Reading a nanobody interface, mutation by mutation

The target is a polyketide synthase dehydratase domain-containing protein from Alistipes, and the sequence here may be a single domain of it. Its binding site spans helices, strands and loops, mixing hydrophobic side chains with a few charged ones.

Target sequence: MLRNELYTLEQLGGGPAEGAARCFRVRLNAAHPLFAGHFPGQPVLPGVCTLDMVREALSEAVGRPCRFTAVRDCKFTAPVDPRLTQQLEISLRADAGRIDATVTDRERTVLKLKASYTDLHV

Starting nanobody (VHH): QLQLVESGGGLVQAGGSMRLSCAASGTGFIIGMGWHRQAPGKQRELVAKILLEDTIYDDSVKGRFTISRDNTKNTVYLQMNSLKVEDTAVYYCAALELGYGLGYYWGQGTQVTVSS

Predicted starting complex, target first:
């Protein structure tokens, strides 16, 4: 499990549960063993880990476990070196099974995502 | 649970071609598929993968191998051209599934033997 090992996730504040923009802070664990293997001498956060962070934030915003069902657009626009970047911010808007999200390092965009999702619903 | 079924492989002369296939079955969202290989006495190493829309090749196979994916069938293919004796290895299909977390899955492997 990546959450609470590779990173921690905290909601910064929010509007209503669904339809409103929600903001989260990610704090990276630069000492996580993943960075020794990815890549030796040049640690880089894998883009799939950033994508999973957005899914965790989405699940918190929705209040139920969520998973992606389709990715309509996914752009990794900057690498994340954990020696230089200690935290990221996630801004997402989710409604009716669709999510738009942006992950940033201060003013620098790291990921832009448009995806479809479903939640675990009884 | 995601299951991977490889097909293809076998014996081929140096300079020849071979195509591997790997089909994934299961209910998860597969964000990546690819191939690794393990030669005798060596560690398993990446050959090629498709991750979301990005294609990545090991330098040793660039220009000779082509990976492709049929998303409607959750199937990945590896076209291997201009085969060399050093390409001899067990080739393993791998898949990355993003469900309620990340999952890595491996096929059973298929032998590719390149004779001189």
């Amino acid at each position: 499990m990546l959450r609470n090992e590779l990173y921690t996730l905290e909601q910064l504040g929010g509007g209503p549960a669904e339809g409103a923009a929600r903001c989260f802070r990610v704090r990276l664990n630069a000492a996580h063993p993943l960075f020794a293997g990815h890549f030796p001498g040049q640690p880089v956060l894998p883009g799939v880990c950033t994508l999973d962070m957005v899914r965790e934030a989405l699940s918190e915003a929705v209040g139920r476990p969520c998973r992606f069902t389709a990715v309509r657009d996914c752009k990794f626009t900057a690498p994340v070196d954990p020696r230089l970047t200690q935290q990221l911010e996630i801004s997402l808007r989710a409604d009716a099974g669709r999510i738009d999200a942006t992950v940033t390092d201060r003013e620098r965009t790291v990921l832009k995502l448009k995806a479809s999702y479903t939640d675990l619903h009884v | 649970q995601l299951q991977l079924v490889e097909s293809g492989g076998g014996l081929v002369q140096a300079g020849g071609s071979m195509r591997l296939s790997c089909a994934a079955s299961g209910t998860g969202f597969i964000i990546g598929m690819g191939w690794h290989r393990q030669a005798p006495g060596k560690q398993r190493e990446l050959v090629a993968k498709i991750l979301l829309e990005d294609t990545i090749y090991d330098d040793s196979v660039k220009g000779r191998f082509t990976i492709s994916r049929d998303n409607t069938k959750n199937t990945v293919y590896l076209q291997m051209n201009s085969l060399k004796v050093e390409d001899t290895a067990v080739y393993y299909c791998a898949a990355l599934e993003l469900g309620y977390g990340l999952g890595y899955y491996w096929g059973q492997g298929t032998q590719v033997t390149v004779s001189s």

Every structure and outcome here is computed, and none comes from a binding measurement. Residues are numbered sequentially along each chain, without an antibody numbering scheme. Mutations are always in the binder, and each variant is built from and compared with the template, the best design so far.

At the start, binder Phe29 in CDR1 lies along target residues Phe68 to Val71, and binder Leu52 in CDR2 meets target Phe76. Binder Ile31, Leu51, Leu96 and Leu102 gather around target Val48, while Leu98 and Tyr100 in CDR3 sit by target Arg55.

Would F29R be considered an affinity-maturing change?

Result: No, it sharply erodes predicted affinity. Binder Phe29 rests against target Phe68, Thr69, Ala70 and Val71, but with arginine the complex cannot be modelled reliably. A charged side chain probably suits this uncharged stretch poorly, and the template keeps Phe29.

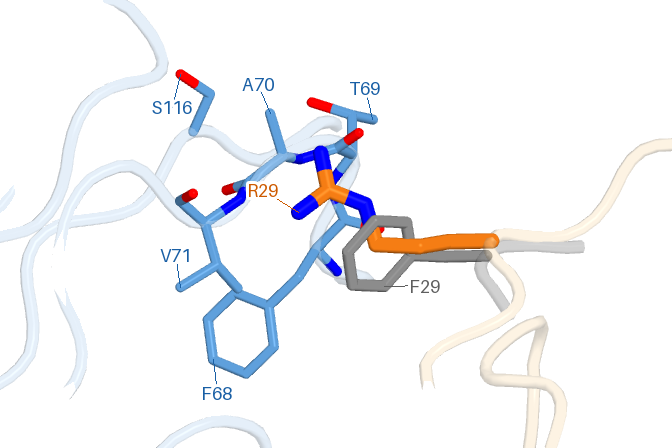
F29R is overlaid on the template's pose beside target Phe68 to Val71, with the old side chain gray, the new one orange and target residues blue. Only one of the repeated predictions is pictured each time, with dashes for its possible hydrogen bonds; the discussion ignores those that don't recur across predictions.

Would you expect Y100K to help this binder engage the target?

Result: No, it is predicted to hinder engagement severely. Binder Tyr100 lies against target Pro65, Cys66, Arg67 and Leu120, and makes a backbone hydrogen bond with target Arg55. The variant has no dependable pose, perhaps because lysine gives up a broad ring and brings positive charge close to those arginines.

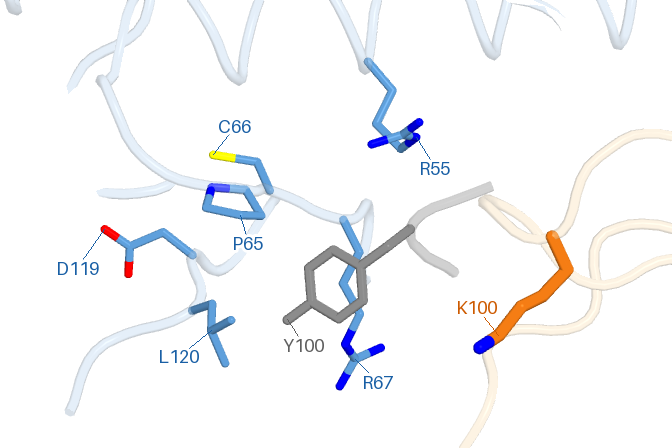
Y100K is overlaid on the template's pose near target Arg55, Pro65, Arg67 and Leu120.

Rank Y100M against the template: which is expected to bind more strongly?

Result: The template, by a wide predicted margin. Methionine adds no charge, yet the binder again cannot be placed with confidence. Hydrophobicity alone seems insufficient beside target Pro65 and Leu120, and a flexible, unbranched chain may have the wrong shape.

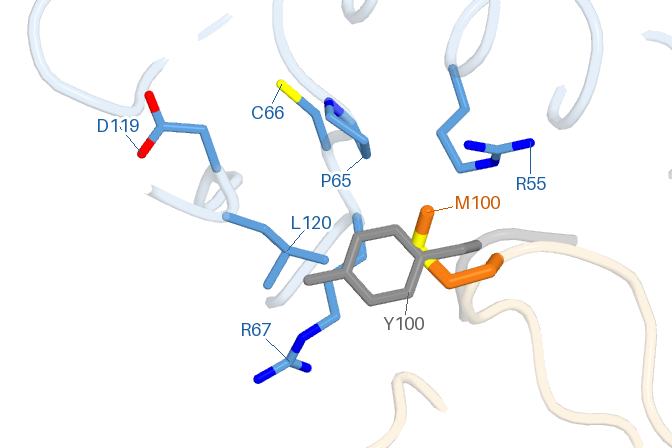
Y100M appears with target Arg55, Pro65, Cys66, Arg67 and Leu120.

Is the L51F + L52I + G101E + L102D variant worth pursuing for binding?

Result: No, its computed binding is far worse. In the template, binder Leu51 touches target Val48, binder Leu52 touches target Phe76, and binder Leu102 spans target Val48 and Asp52, with binder Gly101 also near Asp52. The new acids could repel that aspartate, but no reliable pose emerges and no single mutation can be blamed.

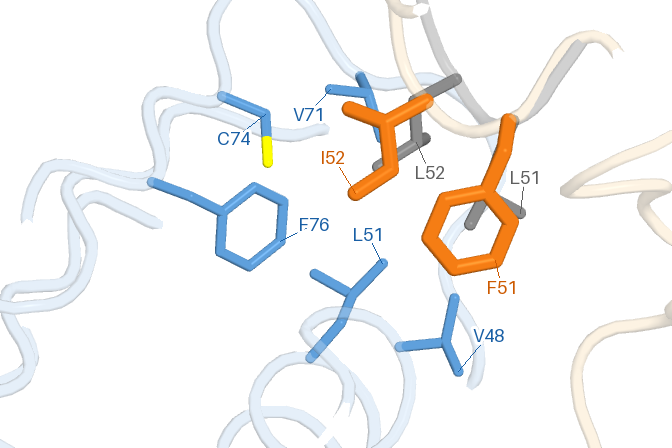
L52I and L51F are overlaid on the template's pose near target Val48, Cys74 and Phe76.

Would F29N + L96F + L98S + G101E count as affinity maturation?

Result: No, predicted affinity falls steeply, leaving no trustworthy pose. Binder Leu98 normally nestles among target Leu51, Asp52, Arg55 and Phe68. Making both it and binder Phe29 small and polar plausibly strips away packing around target Phe68, though the new ring at 96 and acid at 101 cannot be judged separately.

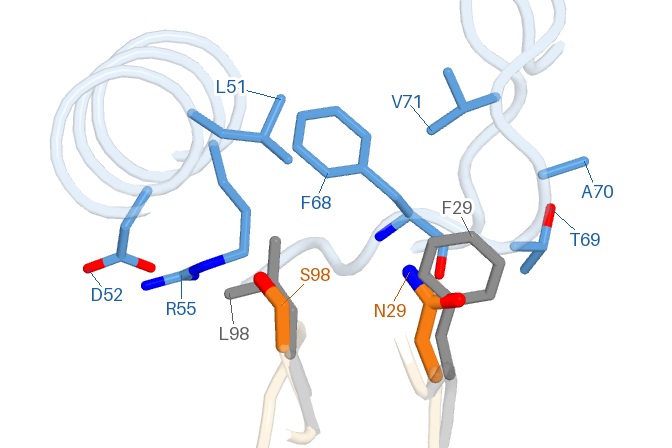
L98S and F29N are overlaid on the template's pose near target Leu51, Arg55, Phe68 and Val71.

Should F29M + I31W + Y100D + G101Y help the binder engage?

Result: No, modelled engagement is far poorer, and the binder's position is uncertain. The binder loses its rings at 29 and 100 while gaining bulk at 31, by target Val48, and at 101, by target Asp52 and Arg55. Lost packing, crowding or both could be responsible.

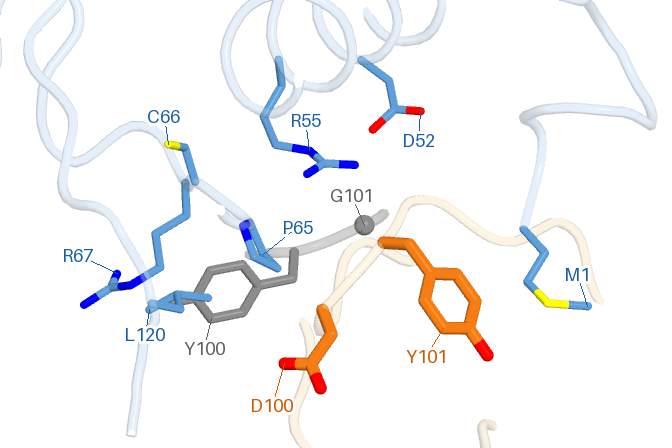
Y100D and G101Y appear with target Asp52, Arg55, Pro65 and Arg67.

Between L98Q and the template, which is predicted to bind more strongly?

Result: The template is predicted to be much stronger. Glutamine is near leucine in size, yet it yields no convincing complex. Although target Asp52 and Arg55 offer polar partners, binder position 98 probably depends on nonpolar contact with target Leu51 and Phe68.

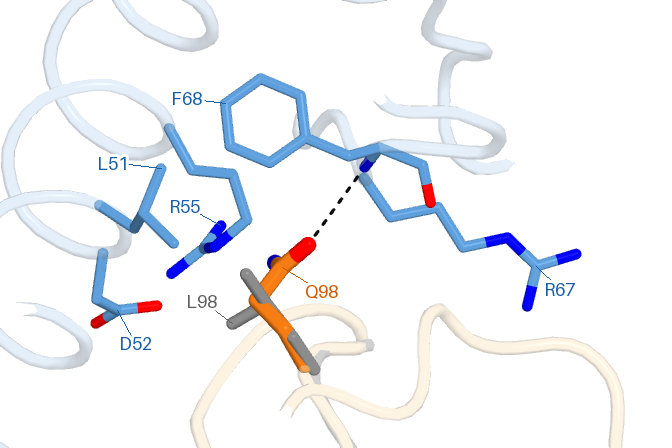
L98Q is shown among target Leu51, Asp52, Arg55 and Phe68.

Is the F29L variant worth pursuing for binding?

Result: Yes, it is predicted to bind better. Binder Leu29 keeps contact with target Phe68, Thr69 and Ala70 while letting go of Val71. The contacts alone do not explain the gain, though a smaller, branched hydrophobe may fit this stretch more comfortably. This variant becomes the template.

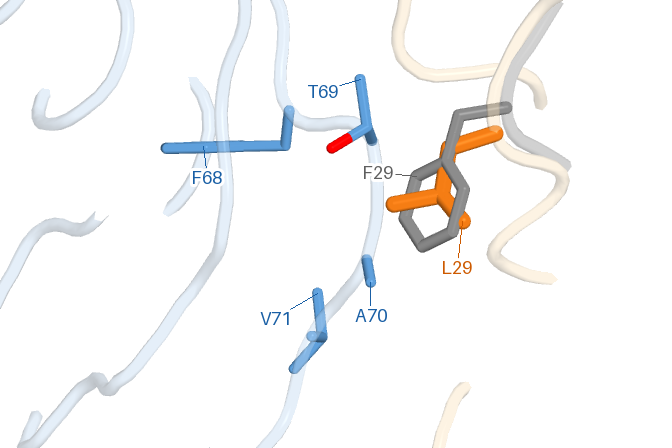
F29L is shown beside target Phe68, Thr69, Ala70 and Val71.

Would Y100F be considered an affinity-maturing change?

Result: No, predicted affinity stays about flat. Binder Phe100 preserves the backbone hydrogen bond with target Arg55 and the packing against target Pro65, Cys66, Arg67 and Leu120. The tyrosine hydroxyl therefore seems dispensable, but the template retains Tyr100.

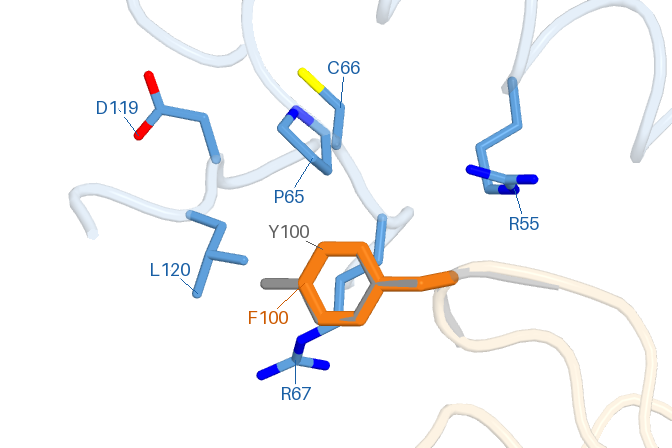
Y100F appears with target Arg55, Pro65, Cys66, Arg67 and Leu120.

Would you expect L52V + L96H + L98H + Y100L to help engagement?

Result: No, it is expected to hinder engagement greatly. The binder adopts a different pose, with its Val52 on target Gln42, its His96 on target Phe39 and its His98 on target Pro46 and Phe76. Binder Leu100 moves to target Val48, Leu51, Cys74 and Phe76. Replacing leucines with polar histidines may undermine the original arrangement, although no mutation is isolated here.

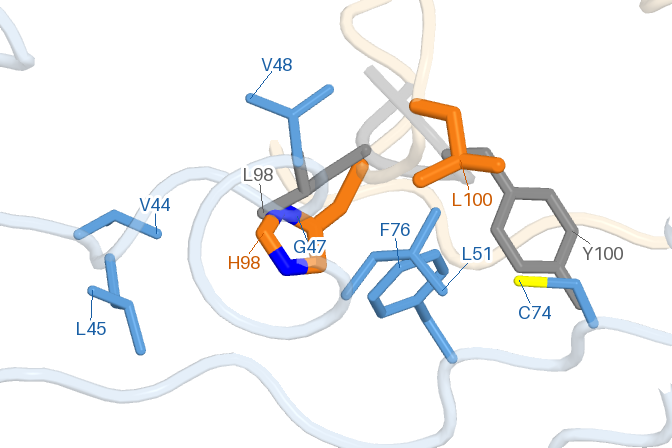
Y100L and L98H appear near target Val48, Leu51, Cys74 and Phe76, with the template overlaid on the variant's pose.

Rank G101D against the template: which is expected to bind more strongly?

Result: The template is far stronger in the prediction. Binder Gly101 only grazes target Asp52 and Arg55. The new aspartate brushes target Met1 instead, and neighbouring binder Leu102 loses its hold on target Val48. Repulsion from target Asp52, or a need for glycine's backbone freedom, could explain why so light a contact matters so much.

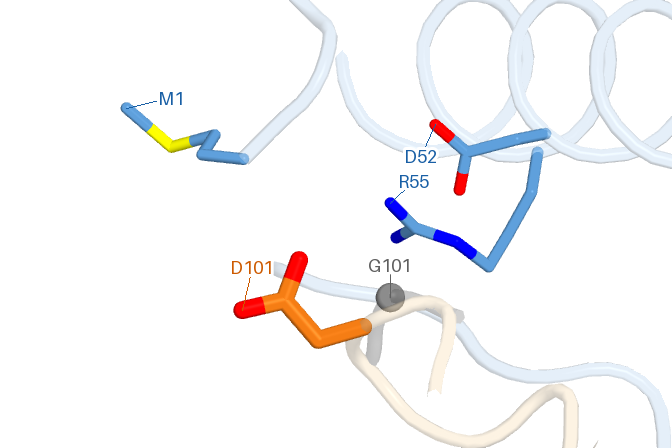
G101D is shown with target Met1, Asp52 and Arg55.

Is G28S + I31V + D54E + Y100L worth pursuing?

Result: Not for binding, which is predicted to be about unchanged. Binder Val31 still meets target Val48, while binder Ser28 and Glu54 make little or no contact. Binder Leu100 retains tyrosine's contacts except target Arg67, suggesting that a branched hydrophobe can serve here, at least in this combination. Elsewhere, binder Leu29 trades target Thr69 and Ala70 for Val71, and binder Leu52 gains target Gly47 and Val48. These mutations are not carried forward.

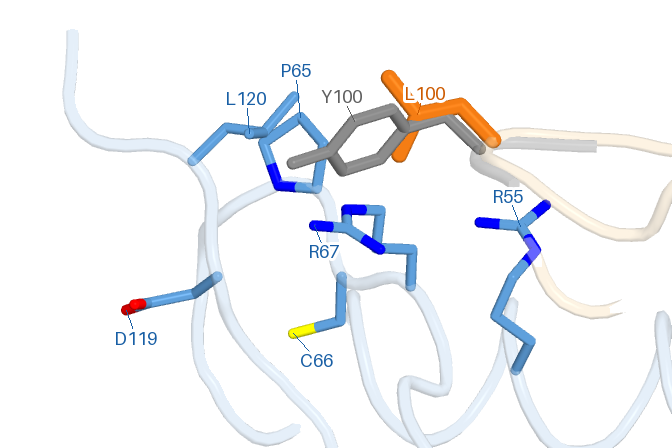
Y100L appears with target Arg55, Pro65, Cys66, Arg67 and Leu120.

Would K49Y + L52F + L96F + Y100F count as affinity maturation?

Result: Yes, it improves predicted affinity. Binder Lys49 has no lasting contact, whereas Tyr49 reaches target Val44. Binder Phe52 extends beyond target Phe76 to target Leu51, Val71 and Cys74, and binder Phe96 adds target Val44 and Leu45 to Val48. Binder Phe100 keeps tyrosine's contacts.

Around them, binder Ile31 gains target Leu51, binder Leu46 gains target Val44, and binder Leu51 gains target Phe76, while binder Leu29 leaves target Thr69 and Ala70. Since Y100F alone is neutral, the benefit probably comes from the other rings covering more hydrophobic surface, in unknown shares. All four mutations enter the template.

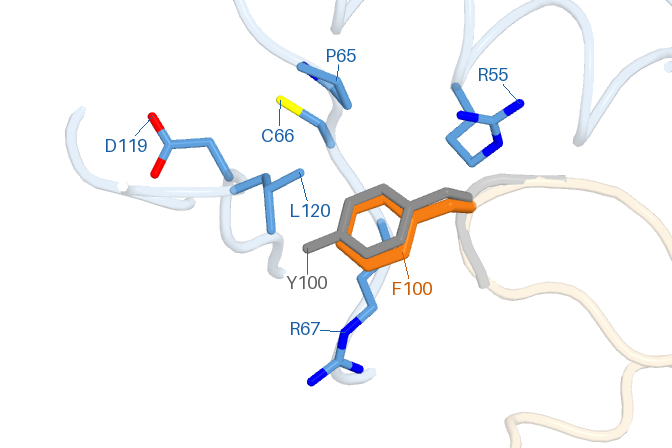
Y100F is shown beside target Arg55, Pro65, Arg67 and Leu120.

Would you expect Y49K + F52L + I56Y + F100L to help engagement?

Result: No, modelled engagement is weaker. Binder positions 46, 49, 56 and 96 all lose touch with target Val44, and binder Leu52 and Ile31 no longer reach target Leu51. Binder Leu100 gives up target Cys66 and Arg67. A new backbone hydrogen bond between binder Gly99 and target Arg55 apparently cannot offset the combined loss of packing, so the template stands.

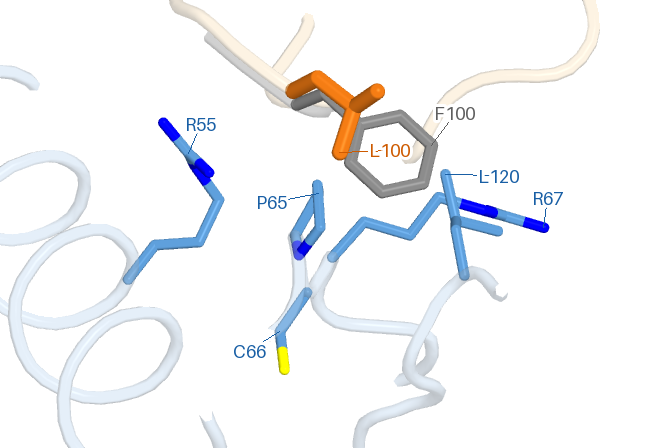
F100L appears with target Arg55, Pro65, Cys66, Arg67 and Leu120.

Rank Y104W against the template: which is expected to bind more strongly?

Result: The variant is predicted to be stronger. Binder Tyr104 in CDR3 only skims target Phe39, whereas tryptophan settles against both Phe39 and Leu45, probably because its larger ring system reaches further across this hydrophobic patch. Binder Gln43, in the framework, also gains packing and a hydrogen bond with target His38. Trp104 joins the template.

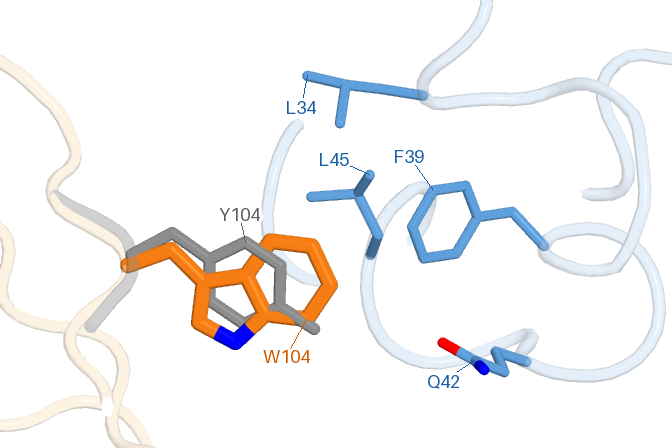
Y104W is shown with target Leu34, Phe39, Gln42 and Leu45.

Is the G99Y variant worth pursuing for binding?

Result: No, it is predicted to bind far worse. Binder Gly99 sits between the well-packed Leu98 and Phe100 of CDR3, lightly touching target Arg55, Cys66 and Arg67. Tyrosine leaves no reliable pose, suggesting either too little room or a loop shape that needs glycine.

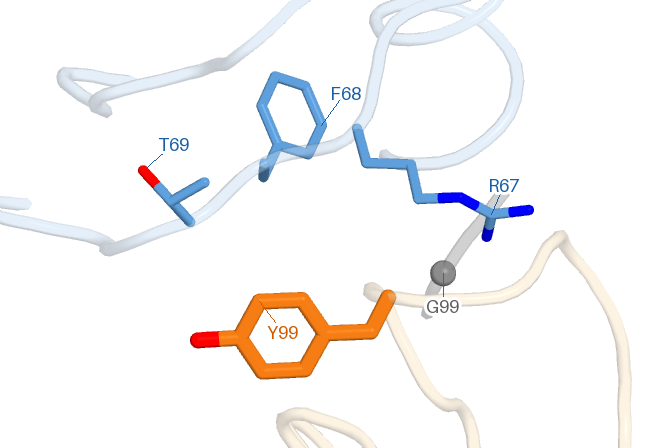
G99Y appears beside target Arg67, Phe68 and Thr69.

Would G99F be considered an affinity-maturing change?

Result: No, computed affinity drops sharply, again without a dependable complex. Phenylalanine lacks tyrosine's hydroxyl, so the shared problem at binder position 99 is more likely the ring's bulk or the loss of glycine's flexibility.

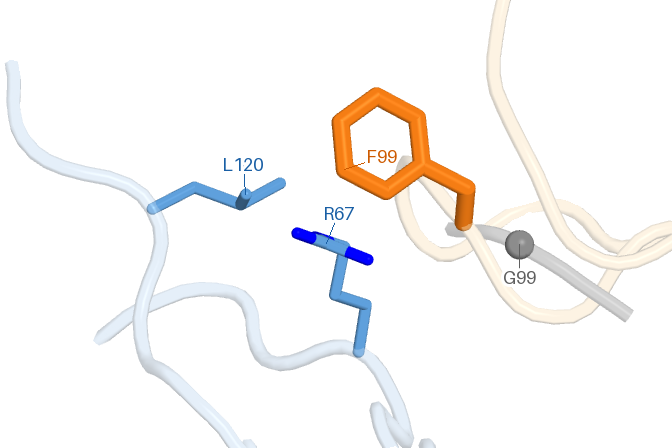
G99F appears beside target Arg67 and Leu120.

Would you expect Y49F + L51Q + F100V + G101H to help engagement?

Result: No, it is predicted to hinder engagement severely. Binder Leu51 lies against target Val44, Val48 and Phe76, a setting likely to disfavor glutamine. Valine shortens the binder's reach at 100, histidine replaces glycine at 101, and position 49 loses its hydroxyl. Without a credible pose or separate tests, the cause remains open.

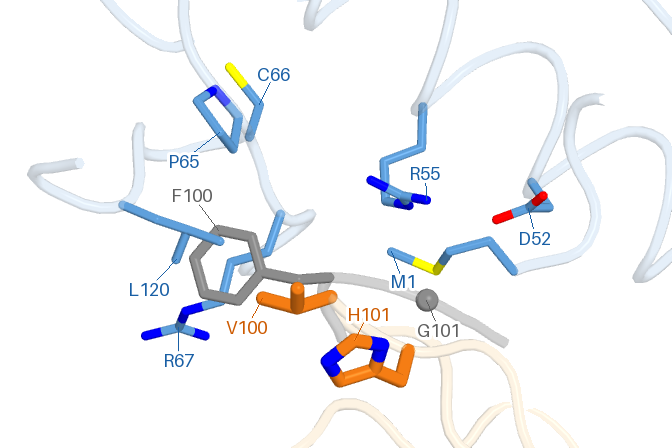
F100V and G101H appear with target Asp52, Arg55, Pro65, Arg67 and Leu120.

The best design overall carries F29L + K49Y + L52F + L96F + Y100F + Y104W, and is predicted to bind far better than the start.

Final sequence: QLQLVESGGGLVQAGGSMRLSCAASGTGLIIGMGWHRQAPGKQRELVAYILFEDTIYDDSVKGRFTISRDNTKNTVYLQMNSLKVEDTAVYYCAAFELGFGLGWYWGQGTQVTVSS

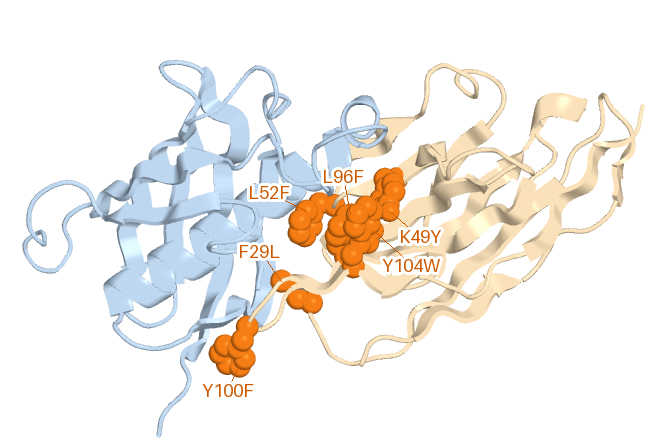
The whole final complex shows the target in pale blue and the binder in pale orange, with side chains that differ from the start as orange spheres.

For this target, the predictions favor broad hydrophobic coverage. Aromatics at binder positions 49, 52 and 96, supported as a group, cover the surface from target Val44 to Phe76, and tryptophan at 104 extends it to target Phe39. Aliphatic binder residues at 31, 46, 51, 56 and 102 fill in around target Val44 and Val48, while binder Gln43 supplies a hydrogen bond to target His38. Leucine is the preferred residue tried at binder position 29, although it is not among the final design's main contacts.

Within CDR3, the predictions favor leucine at 98 against target Leu51 and Phe68, and phenylalanine or tyrosine at 100 with its backbone bonded to target Arg55, leucine being tolerated there in one combination. Glycine is preferred at both 99 and 101. The binder mutations they argue against are arginine at 29, glutamine at 98, lysine or methionine at 100, aromatic rings at 99 and an acid at 101.